# Fitting a helical minibinder to a proline-rich surface

Prolines offer a binder small nonpolar rings but no backbone NH groups, while aspartates are costly to bury without polar partners. This site presented both, side by side and mostly in loops, on a thioredoxin peroxidase family protein from Granulibacter bethesdensis. The structures and binding effects described here came from prediction, so they are plausible estimates rather than measurements.

Target sequence: MSISSWSLPGLPPLPDDGACDHLAGRMLPALQLHAHDGTILDLAGLRGLTILFVHTLIGRPDRPNPPDWDQLPGAHGSTPQALGYRSLHETFQREGIAIFGLSAQDSDAQLEAATRLDLPFRLLSDTDGAFGNALALPRFTSAGKSLTQRATLILRDTLILTVLYPVPDPTEDAGTALSRLRSHRL

Starting 65-residue minibinder: MKLEYYRNLSEENKILALRLIAFFAGATLEDYEAGEISYDEFVKRMDRLDREKKELLKLWGYKVD

The predicted pose of the binder on its target:
Amino acid sequence: MSISSWSLPGLPPLPDDGACDHLAGRMLPALQLHAHDGTILDLAGLRGLTILFVHTLIGRPDRPNPPDWDQLPGAHGSTPQALGYRSLHETFQREGIAIFGLSAQDSDAQLEAATRLDLPFRLLSDTDGAFGNALALPRFTSAGKSLTQRATLILRDTLILTVLYPVPDPTEDAGTALSRLRSHRL
Amino acid sequence: MKLEYYRNLSEENKILALRLIAFFAGATLEDYEAGEISYDEFVKRMDRLDREKKELLKLWGYKVD
Repeated sequence: MSISSWSLPGLPPLPDDGACDHLAGRMLPALQLHAHDGTILDLAGLRGLTILFVHTLIGRPDRPNPPDWDQLPGAHGSTPQALGYRSLHETFQREGIAIFGLSAQDSDAQLEAATRLDLPFRLLSDTDGAFGNALALPRFTSAGKSLTQRATLILRDTLILTVLYPVPDPTEDAGTALSRLRSHRL
Repeated sequence: MKLEYYRNLSEENKILALRLIAFFAGATLEDYEAGEISYDEFVKRMDRLDREKKELLKLWGYKVD
């Protein structure tokens, strides 16, 4: 059965293989990441509450997905994930929560996606894998390219408070992250 | 494991859930054979996946060895 039907209702979630168990309590690496808007984000300078959602890639509607995309569990879902964060953006702003997306896609691809989807937050590029390597994030291979599994990091300053992994429903990721972050405040 | 996502699966989707665990076990083995993860990490991930399989079987009322 093709996992490309992942967008169909009733499919089971991905299992938790424990690949992100080591992350809670670690600090972000001291890296500078390029954002889609041409700015540079210095991770060491992060202050306050941040959600950094890692996505696999946001595809263009006028181009095919990678040829094996439909057979890779968890590969689909980045567009509805990002749109979920867009839909809650005013709530995040009101509560003082910064939002960033991150993937291996380069800044030009992320600019196209952010512009087309009207995203009010920055998408960061980990094209050389430095961020994923420093945190030992789980990966998968698609058509010979290494991509990072979907995961959502909830941060205070540079400290990783918790990680949502796997992300069982990308469409609900933003709401889940908001709820989890609110529980940390209590 | 978030058991609420699994509690009311159809029989077809229960089978699919188990096939997904097998898929990730295979991917973990491939990562180990490629030198991408250590033996200790390999064992940890395989044990986690086995525990998730057993939890699902228990949730659905199947006998667990």

Initially, binder helices 1 and 2 covered the target's Pro12 to Pro15, with helix 2 also reaching target Trp6 and Pro73. Helix 3 faced target Asp16, Asp17 and Asp21. Each variant was compared with the baseline, the best design up to that point. Residues belong to the binder unless marked as the target's.

## Variant 1: Positions 44 and 52

Valine in place of Lys44 and alanine in place of Glu52 were far inferior by the score. These helix 3 residues had hydrogen-bonded to the target backbone at Gly18 and Asp16, respectively. Neither new side chain could do so, which may explain why no reliable binding pose emerged.

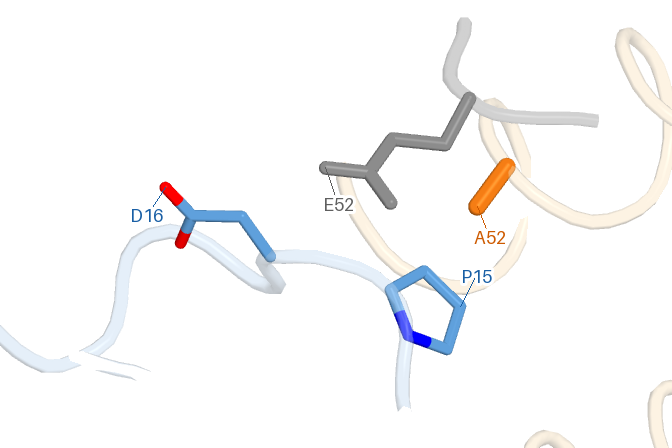
Alanine in place of Glu52 near target Pro15 and Asp16, with the old side chain gray, the new one orange and target residues blue. The close-ups each come from a single predicted structure, whose polar contacts are dashed; a bond that most other predictions lack is treated as absent in the text.

## Variant 2: Positions 23 and 41

Leucines in place of Phe23 and Glu41 were expected to hurt greatly, and the binder could not be placed with confidence. Phe23, on helix 2, had rested against target Pro73, whereas Glu41, on helix 3, only grazed target Ala19. Aromatic rings stack well on proline, so losing the ring was the likelier cause.

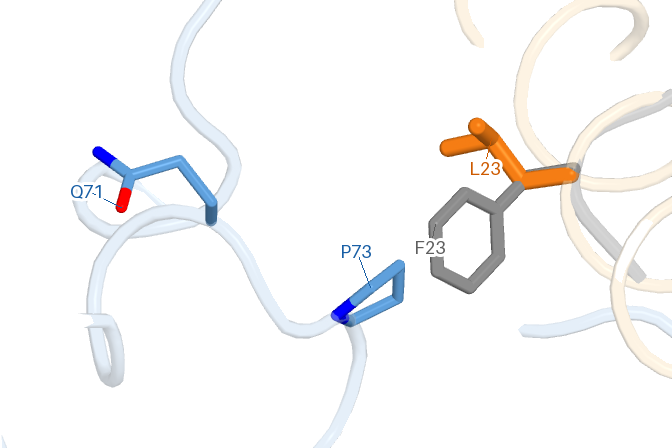
Leucine in place of Phe23, overlaid on the baseline pose, near target Gln71 and Pro73.

## Variant 3: Positions 6 and 45

Methionines in place of Tyr6 and Arg45 proved far inferior by the score, leaving the pose uncertain. Tyr6, on helix 1, had covered target Pro13, and Arg45 had lain against target Ala19. The pair removed both a ring from a proline and a positive charge near the acidic stretch; either could have mattered.

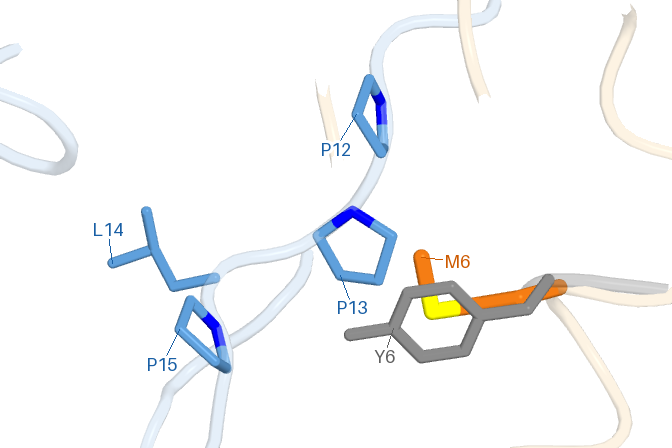
Methionine in place of Tyr6, overlaid on the baseline pose, beside target Pro12 to Pro15.

## Variant 4: Positions 19 and 23

Glutamate in place of Arg19 and tyrosine in place of Phe23 were superior by the score, and this became the baseline. Arg19 had lacked a steady partner, but Glu19 hydrogen-bonded to target Ser2, including its backbone. Tyr23 kept target Pro73 and added target Met1, while neighboring Leu16 gained target Ile3. Together, the helix 2 substitutions appeared to secure the target's N-terminus.

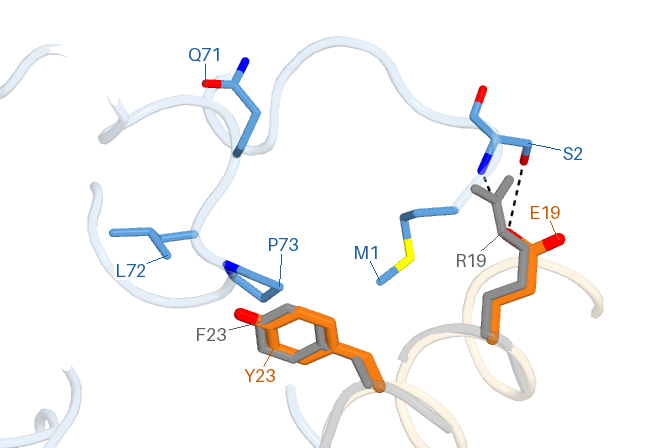
Glutamate in place of Arg19 and tyrosine in place of Phe23, with target Met1, Ser2 and Pro73.

## Variant 5: Positions 16 and 40

With alanine in place of Leu16 and glutamate in place of Asp40, predicted binding suffered greatly and no dependable pose remained. Leu16 had bridged target Ile3 and Pro12, while Asp40 had no lasting target contact. Shrinking the leucine to a methyl group probably left that nonpolar patch underfilled.

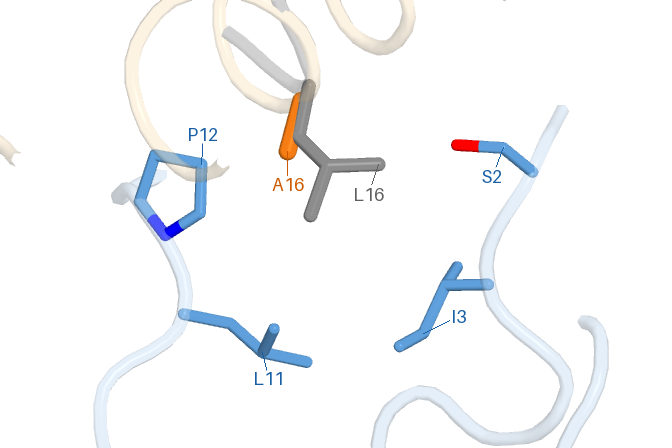
Alanine in place of Leu16, overlaid on the baseline pose, near target Ile3 and Pro12.

## Variant 6: Positions 23 and 48

Glutamate in place of Tyr23 and valine in place of Arg48 made a design far inferior by the score. Its placement was unresolved. The first put a charge where a ring had met target Met1 and Pro73; the second removed the arginine that formed salt bridges with target Asp16 and Asp21. Either mismatch might have sufficed.

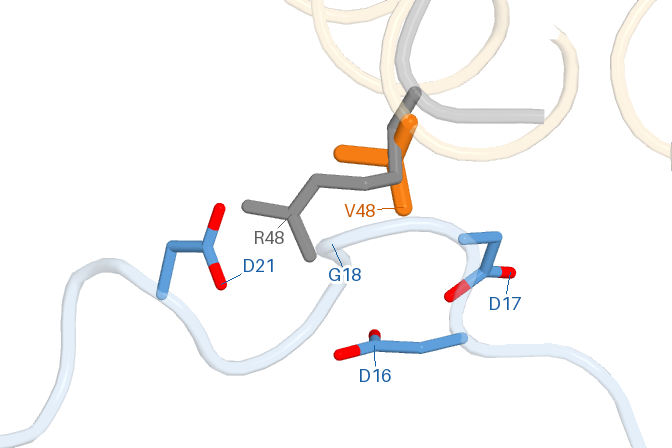
Valine in place of Arg48, overlaid on the baseline pose, facing target Asp16, Asp17 and Asp21.

## Variant 7: Positions 16 and 42

Alanine in place of Leu16, now with tyrosine in place of Phe42, was expected to hurt badly. Ala16 touched target Met1 and Trp6 instead of Ile3 and Pro12. Glu19 lost a hydrogen bond to target Ser2, and Tyr23 lost target Met1. Position 42 made no steady contact either way, so this result and variant 5 both pointed toward a need for leucine's bulk.

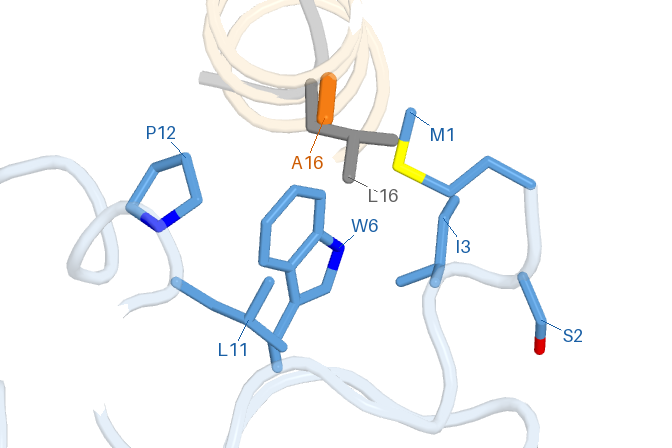
Alanine in place of Leu16, with target Met1, Ile3, Trp6 and Pro12.

## Variant 8: Positions 20 and 52

Isoleucine in place of Leu20 and histidine in place of Glu52 were about level by the score, so the baseline stayed. Ile20 kept target Trp6 and Pro73 but traded target Pro12 and Leu14 for Pro15. His52 packed against target Pro15, giving up both a backbone hydrogen bond and a like-charge clash with target Asp16. Lys44 gained packing on target Gly18, while several contacts with the target's N-terminus disappeared. Gains and losses may have cancelled.

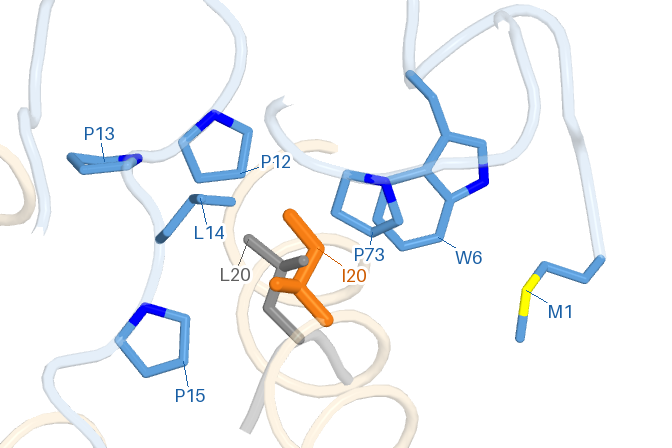
Isoleucine in place of Leu20 among target Trp6, Pro12, Leu14, Pro15 and Pro73.

## Variant 9: Positions 5 and 20

Glutamine in place of Tyr5 and arginine in place of Leu20 were far inferior by the score and yielded no convincing pose. Tyr5 had touched target Pro13 and Pro168. Leu20 had sat among target Trp6, Pro12, Leu14 and Pro73, where a charge would presumably be poorly accommodated, though the lost ring could also have contributed.

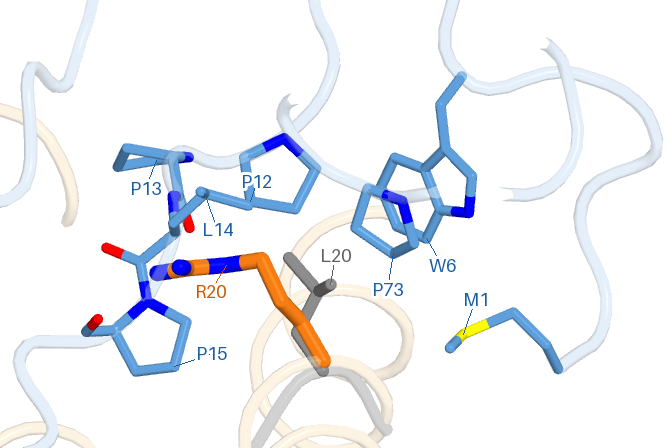
Arginine in place of Leu20, overlaid on the baseline pose, among target Trp6, Pro12, Leu14 and Pro73.

## Variant 10: Positions 19 and 48

Arginine in place of Glu19 and glutamine in place of Arg48 were expected to hurt severely. No trustworthy complex emerged. The reversion removed the carboxylate bonded to target Ser2, and neutral glutamine could not form salt bridges with target Asp16 and Asp21. Since the starting design had docked with Arg19, suspicion fell more on position 48.

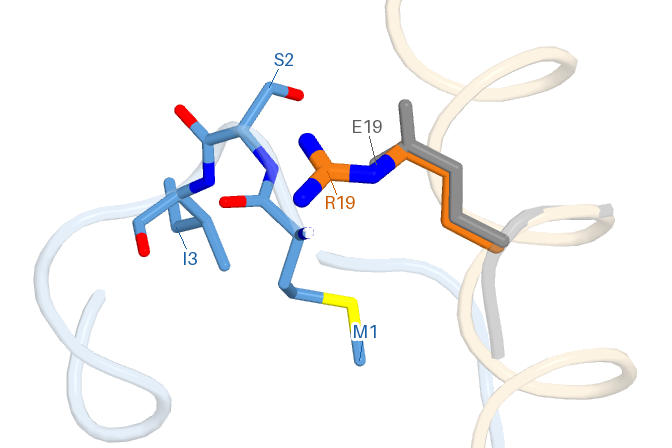
Arginine in place of Glu19, overlaid on the baseline pose, beside target Met1, Ser2 and Ile3.

## Variant 11: Positions 27 and 63

Leucine in place of Ala27 and proline in place of Lys63 were expected to help, and both entered the baseline. Ala27 had made no steady contact, whereas Leu27 reached from helix 2 to Phe140 on a target strand, although Tyr5 lost target Pro168. The added hydrophobic packing was the apparent gain. Loop position 63 stayed off the interface, but an indirect contribution could not be excluded.

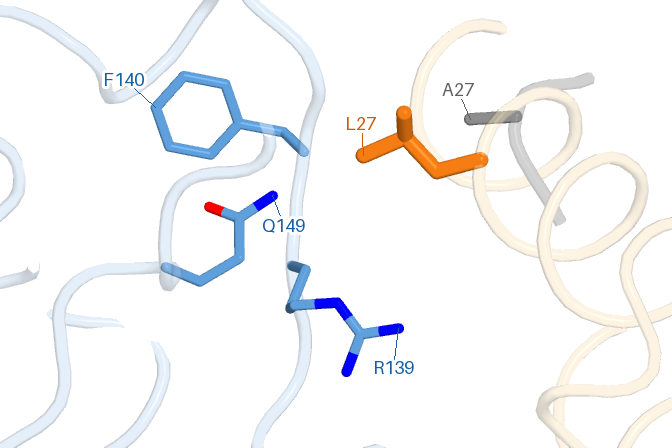
Leucine in place of Ala27 near target Arg139, Phe140 and Gln149.

## Variant 12: Positions 17 and 21

Proline in place of Ala17 and leucine in place of Ile21 came out far inferior by the score, without a credible pose. The original residues had packed against target Pro12 and Pro15, respectively. Proline interrupts helical hydrogen bonding and may have distorted helix 2, though the change of branching at position 21 was never tested alone.

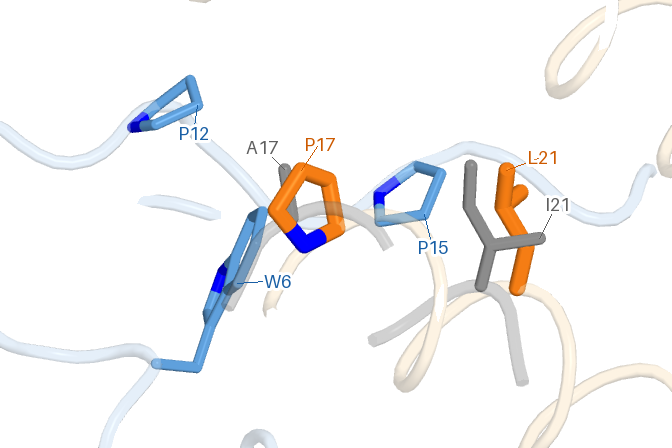
Proline in place of Ala17 and leucine in place of Ile21, with target Trp6, Pro12 and Pro15.

## Variant 13: Positions 9 and 27

Phenylalanine in place of Leu9 and methionine in place of Leu27 were inferior by the score. The binder adopted a different pose. Loop residue Leu9 had brushed target Pro12, but Phe9 met target Asp21; Met27 lay against target Arg156, Leu161 and His184 rather than Phe140. The contacts did not reveal why it moved.

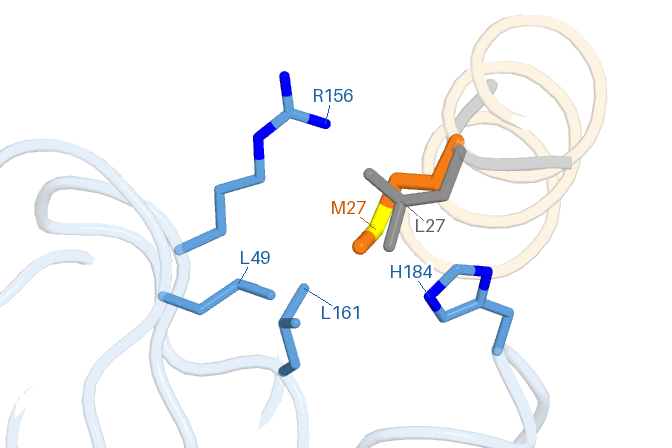
Methionine in place of Leu27 near target Arg156, Leu161 and His184, with the old binder overlaid on the new pose.

## Variant 14: Positions 17 and 52

Arginine in place of Ala17 and glycine in place of Glu52 were expected to hurt substantially, and docking became uncertain. Ala17 had fitted against target Pro12, where arginine probably lacked room. Glu52 by then only skimmed target Pro15 and Asp16, but glycine could have destabilized helix 3.

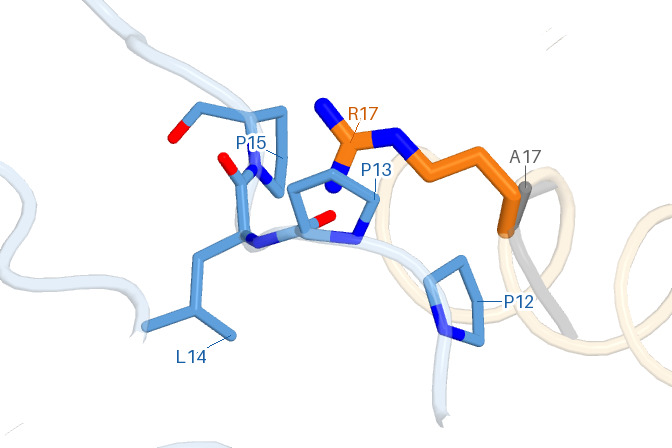
Arginine in place of Ala17, overlaid on the baseline pose, beside target Pro12 to Pro15.

## Variant 15: Positions 19 and 23

Aspartate in place of Glu19 and arginine in place of Tyr23 were far inferior by the score, with no settled pose. Aspartate kept the charge but may have been too short to reach target Ser2. Arginine brought a flexible, charged chain where tyrosine had covered nonpolar target Met1, Leu72 and Pro73.

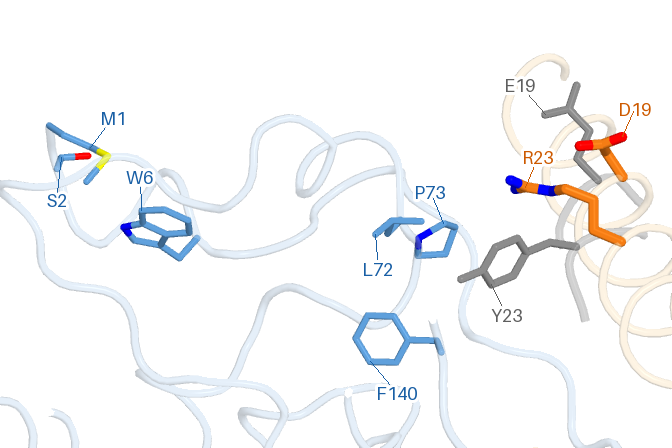
Aspartate in place of Glu19 and arginine in place of Tyr23, with target Met1, Ser2, Leu72 and Pro73.

## Variant 16: Positions 16 and 41

Threonine in place of Leu16 and methionine in place of Glu41 were expected to hurt markedly. Thr16 retained leucine's target partners, Ile3, Trp6 and Pro12, and position 41 remained marginal, grazing target His22 instead of Gly18. However, Glu19 lost target Met1 and the Ser2 backbone, and Lys44 lost its hydrogen bond to target Gly18. Smaller, more polar threonine perhaps supported the surrounding interface less well.

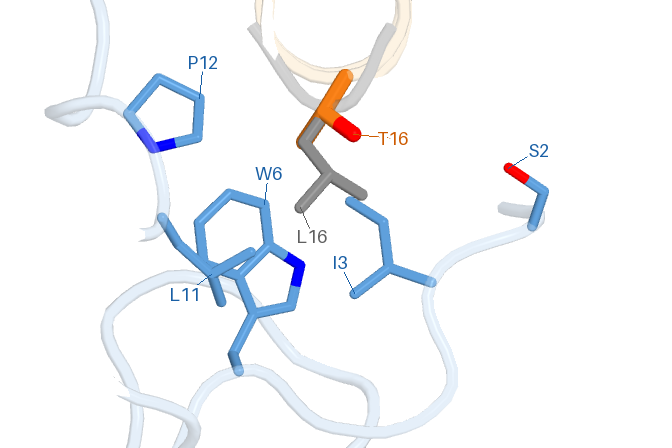
Threonine in place of Leu16 beside target Ile3, Trp6 and Pro12.

## Variant 17: Positions 6 and 23

Histidine in place of Tyr6 and threonine in place of Tyr23 gave a design far inferior by the score and of doubtful placement. The tyrosines had covered target Pro13 and the target's Met1, Leu72 and Pro73 patch, respectively. Both replacements offered less nonpolar surface, a plausible shared explanation.

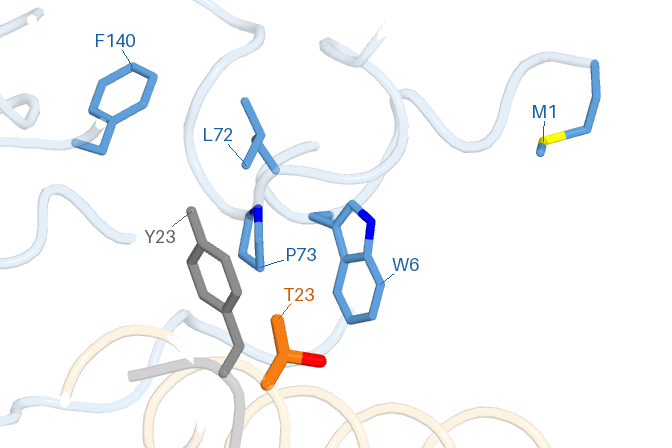
Threonine in place of Tyr23 near target Met1, Leu72 and Pro73.

## What the predictions favored

The best design was variant 11, carrying Glu19, Tyr23, Leu27 and Pro63. It was far superior to the start by the score, and its predicted interface was confident.

Final sequence: MKLEYYRNLSEENKILALELIAYFAGLTLEDYEAGEISYDEFVKRMDRLDREKKELLKLWGYPVD

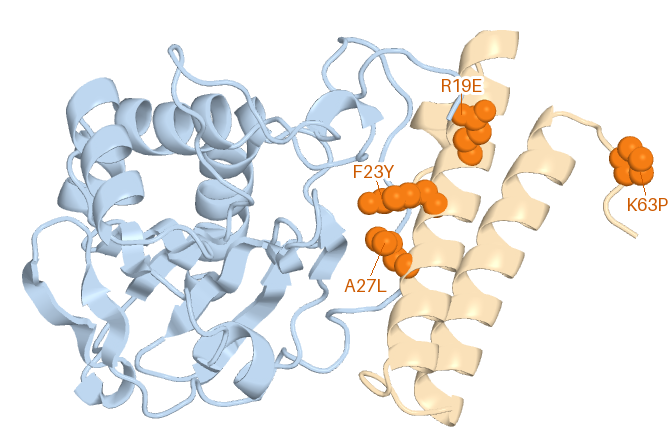
The final complex, with the target pale blue, the binder pale orange and side chains that differ from the start as orange spheres.

Because substitutions came in pairs, individual preferences remained inferences. The predictions favored a nonpolar helix 2 face: leucine at 16, a small residue at 17, and leucine or perhaps isoleucine at 20, covering the target's Ile3, Trp6 and Pro12 region. Ile21 and Phe24 covered target Pro15, and Leu27 extended the face to target Phe140. Aromatic rings suited the prolines, with Tyr5 and Tyr6 on target Pro13 and Tyr23 on target Pro73.

At the polar edges, the predictions favored Glu19 for target Ser2, Asn13 remained bonded to the target's Gly10 backbone, and Lys44 and Arg48 supplied positive charge for target Asp16 and Asp21. They disfavored shrinking Leu16, putting proline or a bulky charge at 17, charging position 20, removing the ring at 23, and neutralizing the basic face of helix 3.